Side-chain replacements in an antibody Fv against a Mucilaginibacter LytTr domain protein

The site on the LytTr DNA-binding domain-containing protein from Mucilaginibacter posed a problem of mixed chemistry. Hydrophobic side chains lay beside acidic and hydroxyl-bearing ones, so an antibody Fv had to cover nonpolar surface while accommodating groups that would otherwise bond to water. All structures and binding effects reported here were computed, not measured.

Target sequence: MKQLLNFGTDFSLGAEPDNKKIRLVIYKKDLELVCRKTTLMEIKRFLDSTEEKLFKGRLQLLKDHDHILIKAKNEVAGITTRQALYNYLASVS

Starting Fv: VH: EVQLLESGGGLVQPGGSLRLSCAASGFTFSSYTMNWVRQAPGKGLEWVSSIFRSEDLKYYADSLKGRFTISRDNSKNTLYLQMNSLRAEDTAVYYCAREKDTAFDIWGQGTLVTVSS VL: QSVLTQPPSASGTPGQRVTISCTGTSSNSNLNNPVSWYQQLPGTAPKLLIYGNKRANSGVPNRFSGSKSGTSASLAISGLRSEDFADYYCGTYADNVNHYVFGGGTRLEIK

Co-folded model of the target and the binder:
Amino acid sequence: MKQLLNFGTDFSLGAEPDNKKIRLVIYKKDLELVCRKTTLMEIKRFLDSTEEKLFKGRLQLLKDHDHILIKAKNEVAGITTRQALYNYLASVS
Amino acid sequence: EVQLLESGGGLVQPGGSLRLSCAASGFTFSSYTMNWVRQAPGKGLEWVSSIFRSEDLKYYADSLKGRFTISRDNSKNTLYLQMNSLRAEDTAVYYCAREKDTAFDIWGQGTLVTVSS
Amino acid sequence: QSVLTQPPSASGTPGQRVTISCTGTSSNSNLNNPVSWYQQLPGTAPKLLIYGNKRANSGVPNRFSGSKSGTSASLAISGLRSEDFADYYCGTYADNVNHYVFGGGTRLEIK
């Protein structure tokens, strides 16, 4: 079974190693909806900074204290914790 | 002074309904994720539901099977729990809790719900 | 289904040190999120004692500390006092579902 971060909704987050980068994928009902390439370093920098939003495109991460709201095509896919997101991404890279 | 005060508990028959309220004061209520936690007599703590400030996202323990609805009214600084189709196993003290940094840092004193014939 | 296991009881004598464990026990249960510890004195609501490896606030005595290693977390209480008689619960967010979970609780007795 593919290792996914489930939000308790129709949405889940997957991550695929891509050389030294990570391909983030939001699934809706097990179908790929959007994706975005990034790095663990870019995520760590965002989490440690005062910036409220990461990424401008169809997949966005928004801070809510220690929670991260994940949006796909302006829909809320779900919310997770900072630590869970970082640990998940580290485990697949 | 930060306070949470639950109300609306009482005795109800199986299959009945109750609405719990939690009045918040001393902090900016709309800025926090809020939770319900229950404790059956002589038992441990059980998380029931969360409502996040962001987009009013709501999550529930699987054991509730869609019988409970969490909501909030930020203009009244009040958190709610609508409980339907109540069962004997729902008998518990229900606590309202504020969430900060993924921990429940402020708790109310609880309100007792008893489901019995 | 609890995913966090605690011993149901623990004991110590005044001045001694005790630890209370909290272990992940289901196939999807890891302790990737910060673990919090809650104290519940008899007849009262729970209070946050520890989150992660930090005391919740300066009102929590320094003799309380938390740690985590792998799938297990521990609350340590040194210099035990009679007022430490309480139930202690660990809690954390489940890793792959946005649900909060508590351990079963540990009753600490001071003998």
């Amino acid at each position: 079974m593919k290792q996914l971060l489930n939000f308790g909704t129709d949405f889940s987050l997957g991550a695929e190693p891509d050389n030294k980068k990570i391909r983030l994928v939001i699934y809706k009902k097990d179908l790929e909806l959007v994706c975005r390439k990034t790095t663990l370093m870019e995520i760590k920098r965002f989490l440690d900074s005062t910036e409220e939003k990461l990424f401008k495109g169809r997949l966005q991460l928004l801070k809510d204290h220690d929670h991260i709201l994940i949006k796909a095509k302006n829909e809320v896919a779900g919310i997770t914790t900072r630590q869970a997101l970082y640990n998940y991404l580290a485990s697949v890279s | 002074e930060v306070q949470l005060l639950e109300s609306g508990g009482g005795l109800v028959q199986p299959g009945g309904s109750l609405r719990l309220s939690c009045a918040a004061s001393g902090f900016t209520f709309s800025s926090y994720t809020m939770n319900w936690v229950r404790q059956a007599p002589g038992k441990g703590l059980e998380w029931v539901s969360s409502i996040f400030r962001s987009e009013d996202l709501k999550y529930y323990a699987d054991s509730l099977k869609g019988r409970f609805t969490i909501s909030r009214d930020n203009s009244k600084n009040t958190l709610y729990l609508q409980m339907n189709s109540l069962r004997a196993e729902d008998t518990a003290v229900y606590y309202c809790a504020r969430e900060k940094d993924t921990a429940f840092d402020i708790w109310g004193q609880g309100t007792l719900v008893t489901v019995s014939s | 289904q609890s995913v966090l296991t605690q011993p149901p009881s623990a004991s110590g004598t005044p001045g001694q040190r005790v630890t209370i464990s909290c272990t992940g026990t289901s196939s999807n249960s890891n302790l990737n999120n910060p673990v919090s510890w809650y104290q519940q004195l008899p007849g009262t609501a729970p209070k946050l004692l520890i989150y992660g490896n930090k005391r919740a606030n300066s009102g929590v005595p320094n003799r309380f500390s938390g740690s985590k290693s792998g799938t297990s977390a521990s609350l340590a209480i040194s210099g035990l006092r009679s007022e430490d008689f309480a139930d202690y619960y660990c809690g954390t967010y489940a890793d792959n579902v946005n649900h909060y979970v508590f351990g079963g609780g540990t009753r600490l007795e001071i003998k």

Numbering is sequential along each chain. Binder residues are marked heavy-chain or light-chain, and all others belong to the target. Each step was made on the running best, initially the starting Fv, and compared with it.

In step 1, light-chain Asn33Phe, Tyr93Thr and Asn96Leu were together predicted to impair binding severely. Light-chain Asn33 had hydrogen-bonded to target Thr81, and light-chain Tyr93 had rested against His67 and Thr81. The variant could not be placed reliably, so the loss of a polar partner and an aromatic ring was only a possible cause.

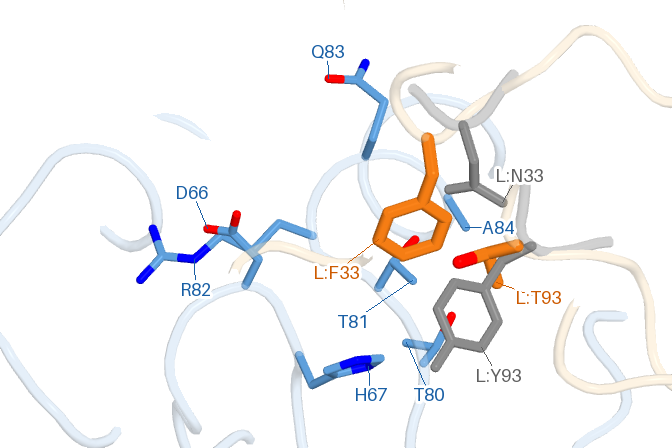
Light-chain Asn33Phe and Tyr93Thr overlaid on the earlier pose near target His67 and Thr81, with old side chains gray, new ones orange and target residues blue. Throughout, dashed lines are the polar contacts of just the one model drawn; the text follows the consensus of the predictions, so the two can differ.

As a result of light-chain Asn96Ser in step 2, predicted affinity fell. The asparagine, in CDR-L3, had only grazed target Leu5 and Asn6, and the variant's position was uncertain, leaving the decline unexplained.

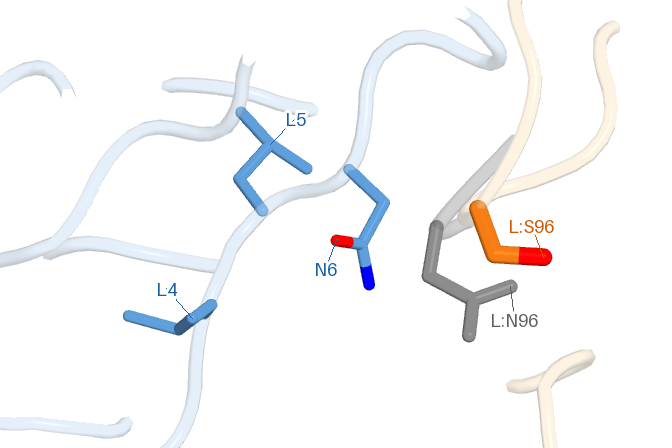
Light-chain Asn96Ser near target Leu4, Leu5 and Asn6.

In step 3, heavy-chain Arg53Lys with light-chain Asn32Pro and Tyr93Trp performed on par with the running best in the model and was not kept. The tryptophan gained packing and a backbone hydrogen bond at target Ile79. However, the lysine exchanged a salt bridge to Asp64 for a backbone hydrogen bond and packing, and the proline lost a backbone hydrogen bond to Asn87. Gains and losses may have cancelled.

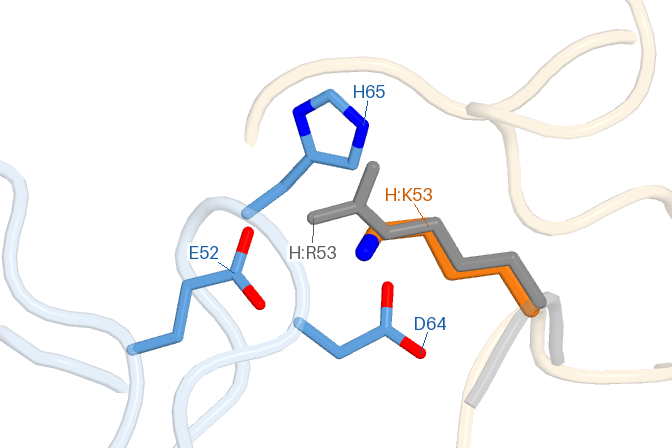
Heavy-chain Arg53Lys near target Glu52, Asp64 and His65, with the old binder overlaid on the new pose.

Step 4 evaluated heavy-chain Glu99Gln, which hurt predicted binding. The glutamate, in CDR-H3, had hydrogen-bonded to target His67. The amide kept its shape and removed its charge, but no dependable pose emerged to show what went amiss.

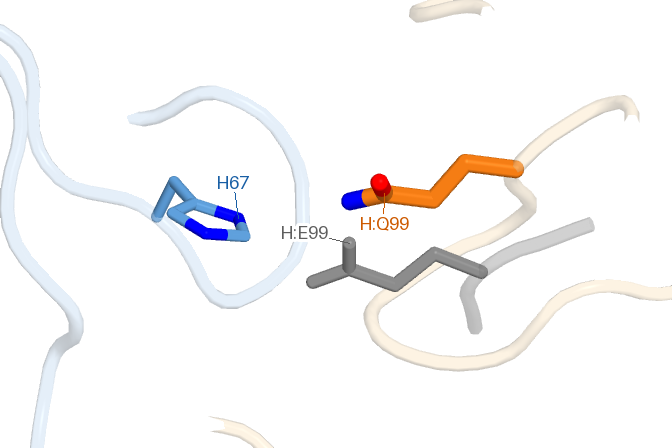
Heavy-chain Glu99Gln beside target His67.

Step 5 combined light-chain Tyr93Trp, Asn96Ser and Asn98Gln. The predicted hold on the target was much tighter, and this became the running best. The tryptophan stayed against target His67 and hydrogen-bonded to the Ile79 backbone, while the serine formed a backbone-to-backbone bond with Gly8. The longer glutamine kept the asparagine's contacts with Ile79 and also reached Phe7 and Gly78. A fuller CDR-L3 fit along this strand plausibly outweighed a lost bond to Asn87, although no single replacement could be credited.

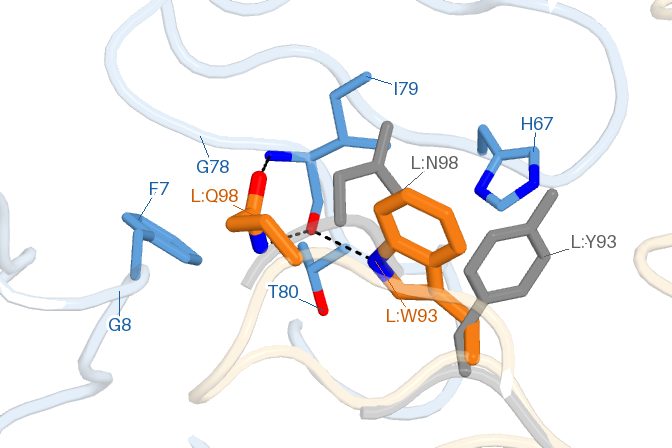
Light-chain Asn98Gln and Tyr93Trp near target Phe7, His67, Gly78 and Ile79, with the old binder overlaid on the new pose.

When introduced in step 6, heavy-chain Phe52Val, Ser54Ala and Leu57Gln greatly impaired modelled binding. Valine retained target Ile79 but lost the ring's contact with His67, and glutamine retained Val76 but lost Leu69 and Ile79. New contacts from the alanine to Asp64 and Leu69 apparently could not offset the thinner hydrophobic cover from CDR-H2.

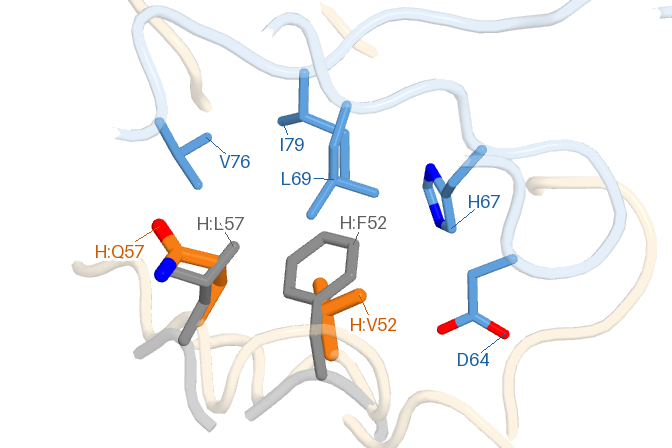
Heavy-chain Leu57Gln and Phe52Val near target His67, Leu69, Val76 and Ile79.

With light-chain Gln98Leu in step 7, computed affinity declined. Leucine still lay against target Phe7, Gly78 and Ile79, but the hydrogen bond to the Ile79 backbone disappeared. This suggested that the amide contributed something that bulk alone could not.

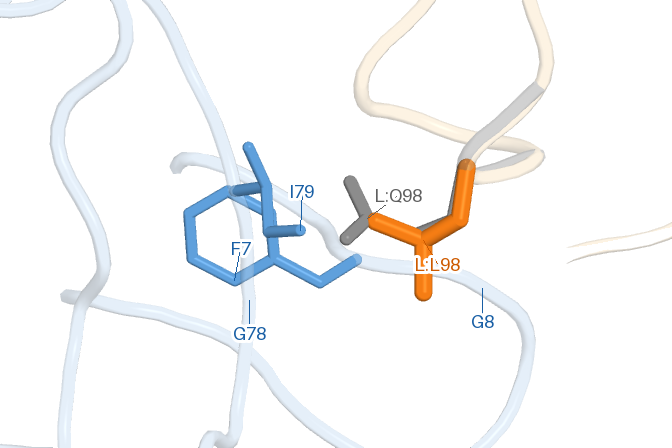
Light-chain Gln98Leu near target Phe7, Gly78 and Ile79.

In step 8, the heavy-chain Asp101Gly variant was predicted to match the running best and was not kept. Glycine removed a negative charge close to target Asp66, but light-chain Asn32 lost contact with Ala84. Any relief of repulsion was apparently small or offset.

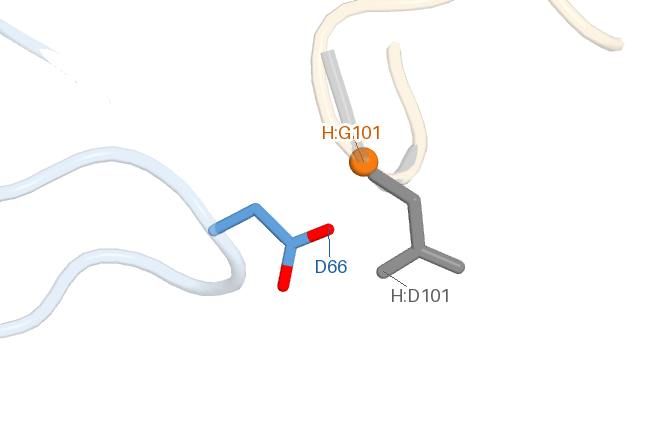
Heavy-chain Asp101Gly beside target Asp66.

Step 9 evaluated light-chain Asn33Ser, which helped predicted binding and entered the running best. Serine kept the hydrogen bond and packing with target Thr81, though not the bond to its backbone. Light-chain Asn32 gained backbone hydrogen bonds with Ala84 and Asn87, and light-chain Trp93 reached Thr80, while some contacts with Phe7, Gly8 and Thr81 lapsed. The smaller side chain may have let CDR-L1 settle against the target helix.

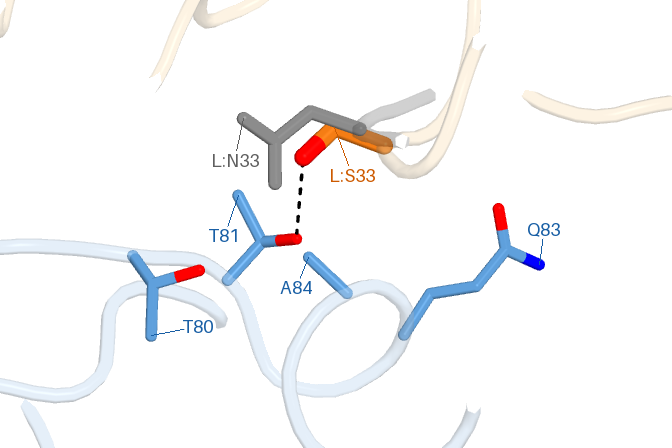
Light-chain Asn33Ser near target Thr80, Thr81, Gln83 and Ala84.

Step 10 reverted CDR-L3 through light-chain Trp93Tyr, Ser96Asn and Gln98Asn, and the modelled hold was much looser. Tyrosine lost target Ile79 and Thr80. The asparagine at light-chain position 98 bonded to the Phe7 backbone but left Gly78 and Ile79, whereas position 96 remained peripheral. Engagement of the Ile79 strand again appeared important.

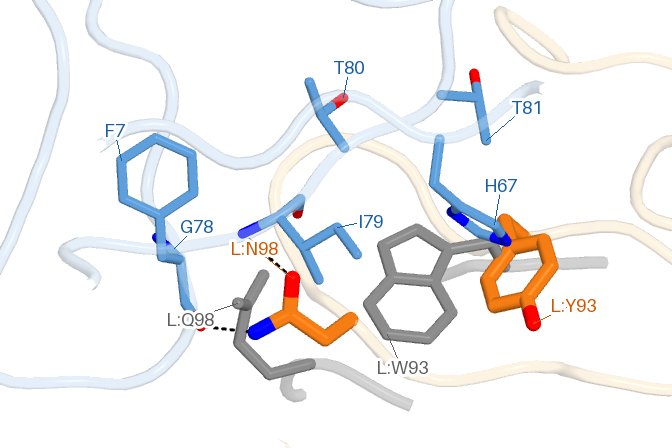
Light-chain Trp93Tyr and Gln98Asn near target Phe7, His67, Ile79 and Thr80.

In step 11, heavy-chain Glu99Thr and Asp101Tyr with light-chain Gln98Tyr were predicted to impair binding heavily. The original residues had hydrogen-bonded to target His67, touched Asp66 and bonded to the Ile79 backbone, respectively. Two added rings may have crowded the interface, but there was no trustworthy pose to confirm this.

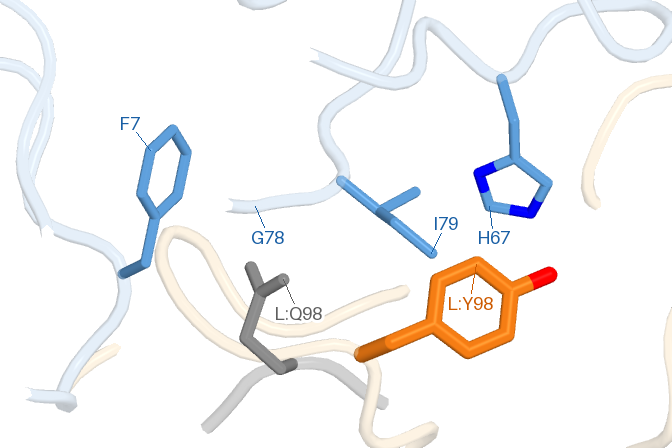
Light-chain Gln98Tyr overlaid on the earlier pose near target Phe7, Gly78 and Ile79.

As a result of heavy-chain Arg53Asp, Leu57Ile and Asp101Ser in step 12, much predicted affinity was lost. Arginine had formed salt bridges with target Glu52 and Asp64, whereas aspartate placed a like charge beside Asp64. Isoleucine lost Val76, and serine only brushed Asp66. The charge reversal was a likely contributor, although it was not tested alone.

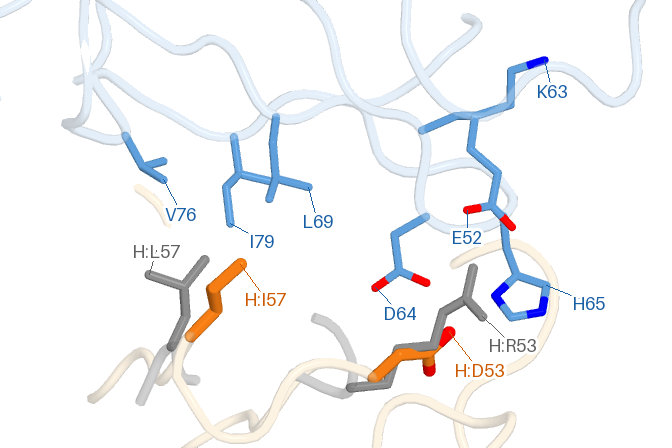
Heavy-chain Arg53Asp and Leu57Ile near target Glu52, Asp64, Leu69 and Val76.

In step 13, the heavy-chain Glu99Val variant performed about as well as the running best in the model and was not kept. Valine made no lasting target contact, but light-chain Tyr100 took over hydrogen bonding to target His67, and heavy-chain Leu57 reached Ile79. The glutamate thus seemed dispensable when neighbours compensated.

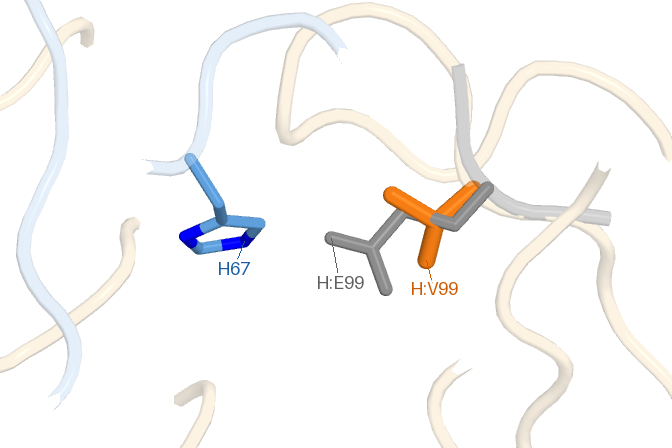
Heavy-chain Glu99Val beside target His67.

Step 14 evaluated heavy-chain Thr33Ser, which neither helped nor hurt predicted binding and was not kept. Both residues made only marginal contact with target Asp64, so the methyl group in CDR-H1 probably contributed little.

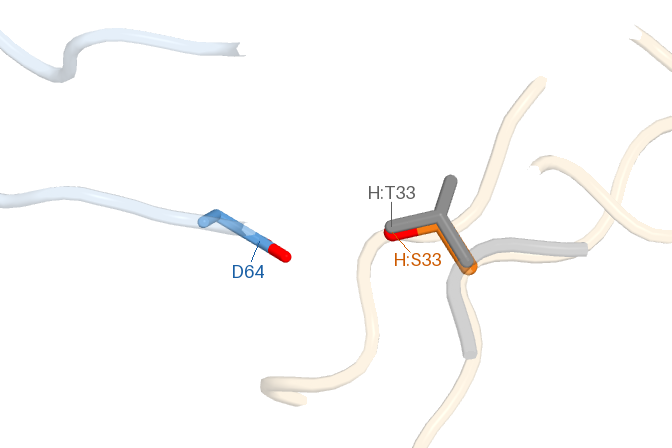
Heavy-chain Thr33Ser beside target Asp64.

Step 15 combined heavy-chain Glu99Leu and Thr102Val with light-chain Ser33Thr. The computed hold was far looser. Leucine touched target His67 without hydrogen bonding, while the other two replacements preserved their contacts. Elsewhere, contacts with His65, Thr80 and Asn87 disappeared. Added nonpolar groups among polar partners may have shifted the fit, but their separate effects were unresolved.

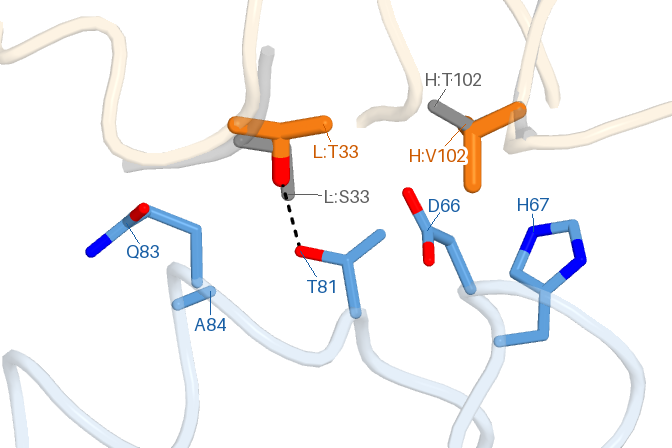
Heavy-chain Thr102Val and light-chain Ser33Thr near target Asp66, His67 and Thr81.

When introduced in step 16, heavy-chain Ser54Tyr and Leu57Ile with light-chain Pro34Asn impaired predicted binding. Tyrosine replaced a hydrogen bond to target Asp64 with simple packing. Isoleucine drew back from Leu69 and Val76, as did asparagine from Gln83. Each of these weakened contacts could have contributed.

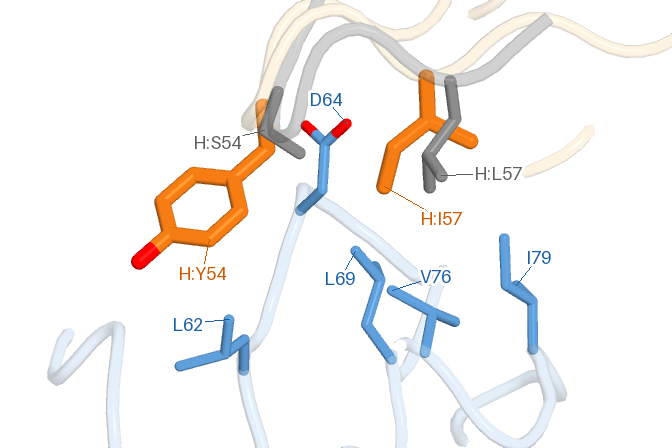
Heavy-chain Leu57Ile and Ser54Tyr near target Asp64, Leu69 and Val76.

With heavy-chain Asp101Gly, retested in step 17, predicted affinity was neither gained nor lost, and the replacement was not kept. Glycine removed both the charge repulsion and the packing at target Asp66, effects that may have balanced.

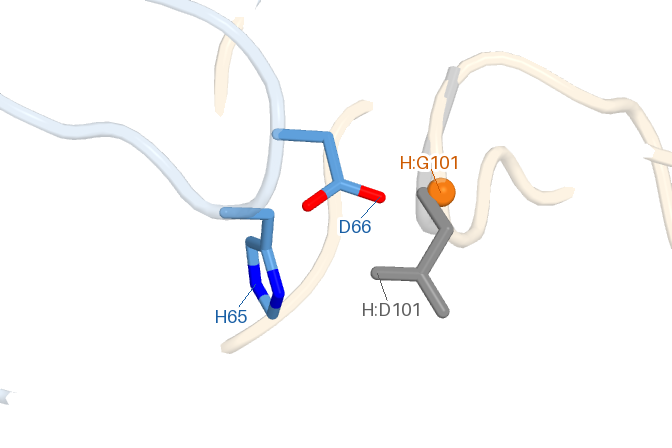
Heavy-chain Asp101Gly near target His65 and Asp66.

The best design overall came from step 9 and carried light-chain Asn33Ser, Tyr93Trp, Asn96Ser and Asn98Gln. It had a confidently modelled interface and was predicted to bind far better than the starting Fv.

Final Fv: VH: EVQLLESGGGLVQPGGSLRLSCAASGFTFSSYTMNWVRQAPGKGLEWVSSIFRSEDLKYYADSLKGRFTISRDNSKNTLYLQMNSLRAEDTAVYYCAREKDTAFDIWGQGTLVTVSS VL: QSVLTQPPSASGTPGQRVTISCTGTSSNSNLNSPVSWYQQLPGTAPKLLIYGNKRANSGVPNRFSGSKSGTSASLAISGLRSEDFADYYCGTWADSVQHYVFGGGTRLEIK

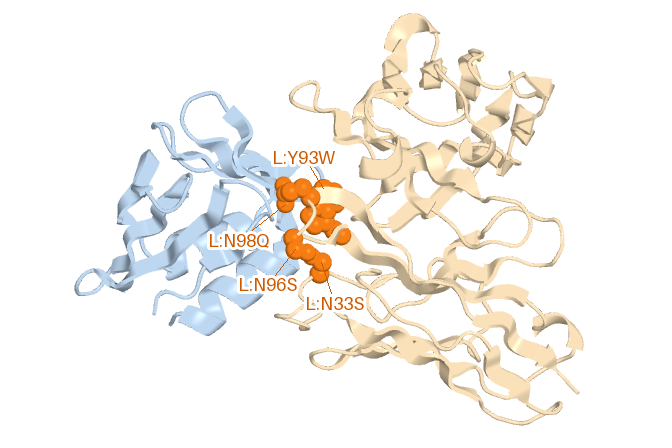
The whole final complex, with the target pale blue, the binder pale orange and side chains that differ from the start as orange spheres.

The predictions favored a binder that both covered target Ile79 and hydrogen-bonded to its backbone. Tryptophan at light-chain position 93 and glutamine at 98 did so together, carried alongside serine at 96. A small hydroxyl side chain at light-chain position 33 suited target Thr81. In the heavy chain, the favored arrangement kept aromatic Phe52 and hydrophobic Leu57 against target His67, Leu69, Val76 and Ile79, with positive Arg53 facing target Glu52 and Asp64, and small, polar Ser54 bonding to Asp64.

The models argued against leucine at light-chain position 98 and glutamine at heavy-chain position 99, although valine was tolerated at the latter. Combinations that thinned the CDR-H2 packing or put an acid at heavy-chain position 53 were also disfavored. Trimming heavy-chain Thr33 or removing the charge of heavy-chain Asp101 offered no predicted advantage.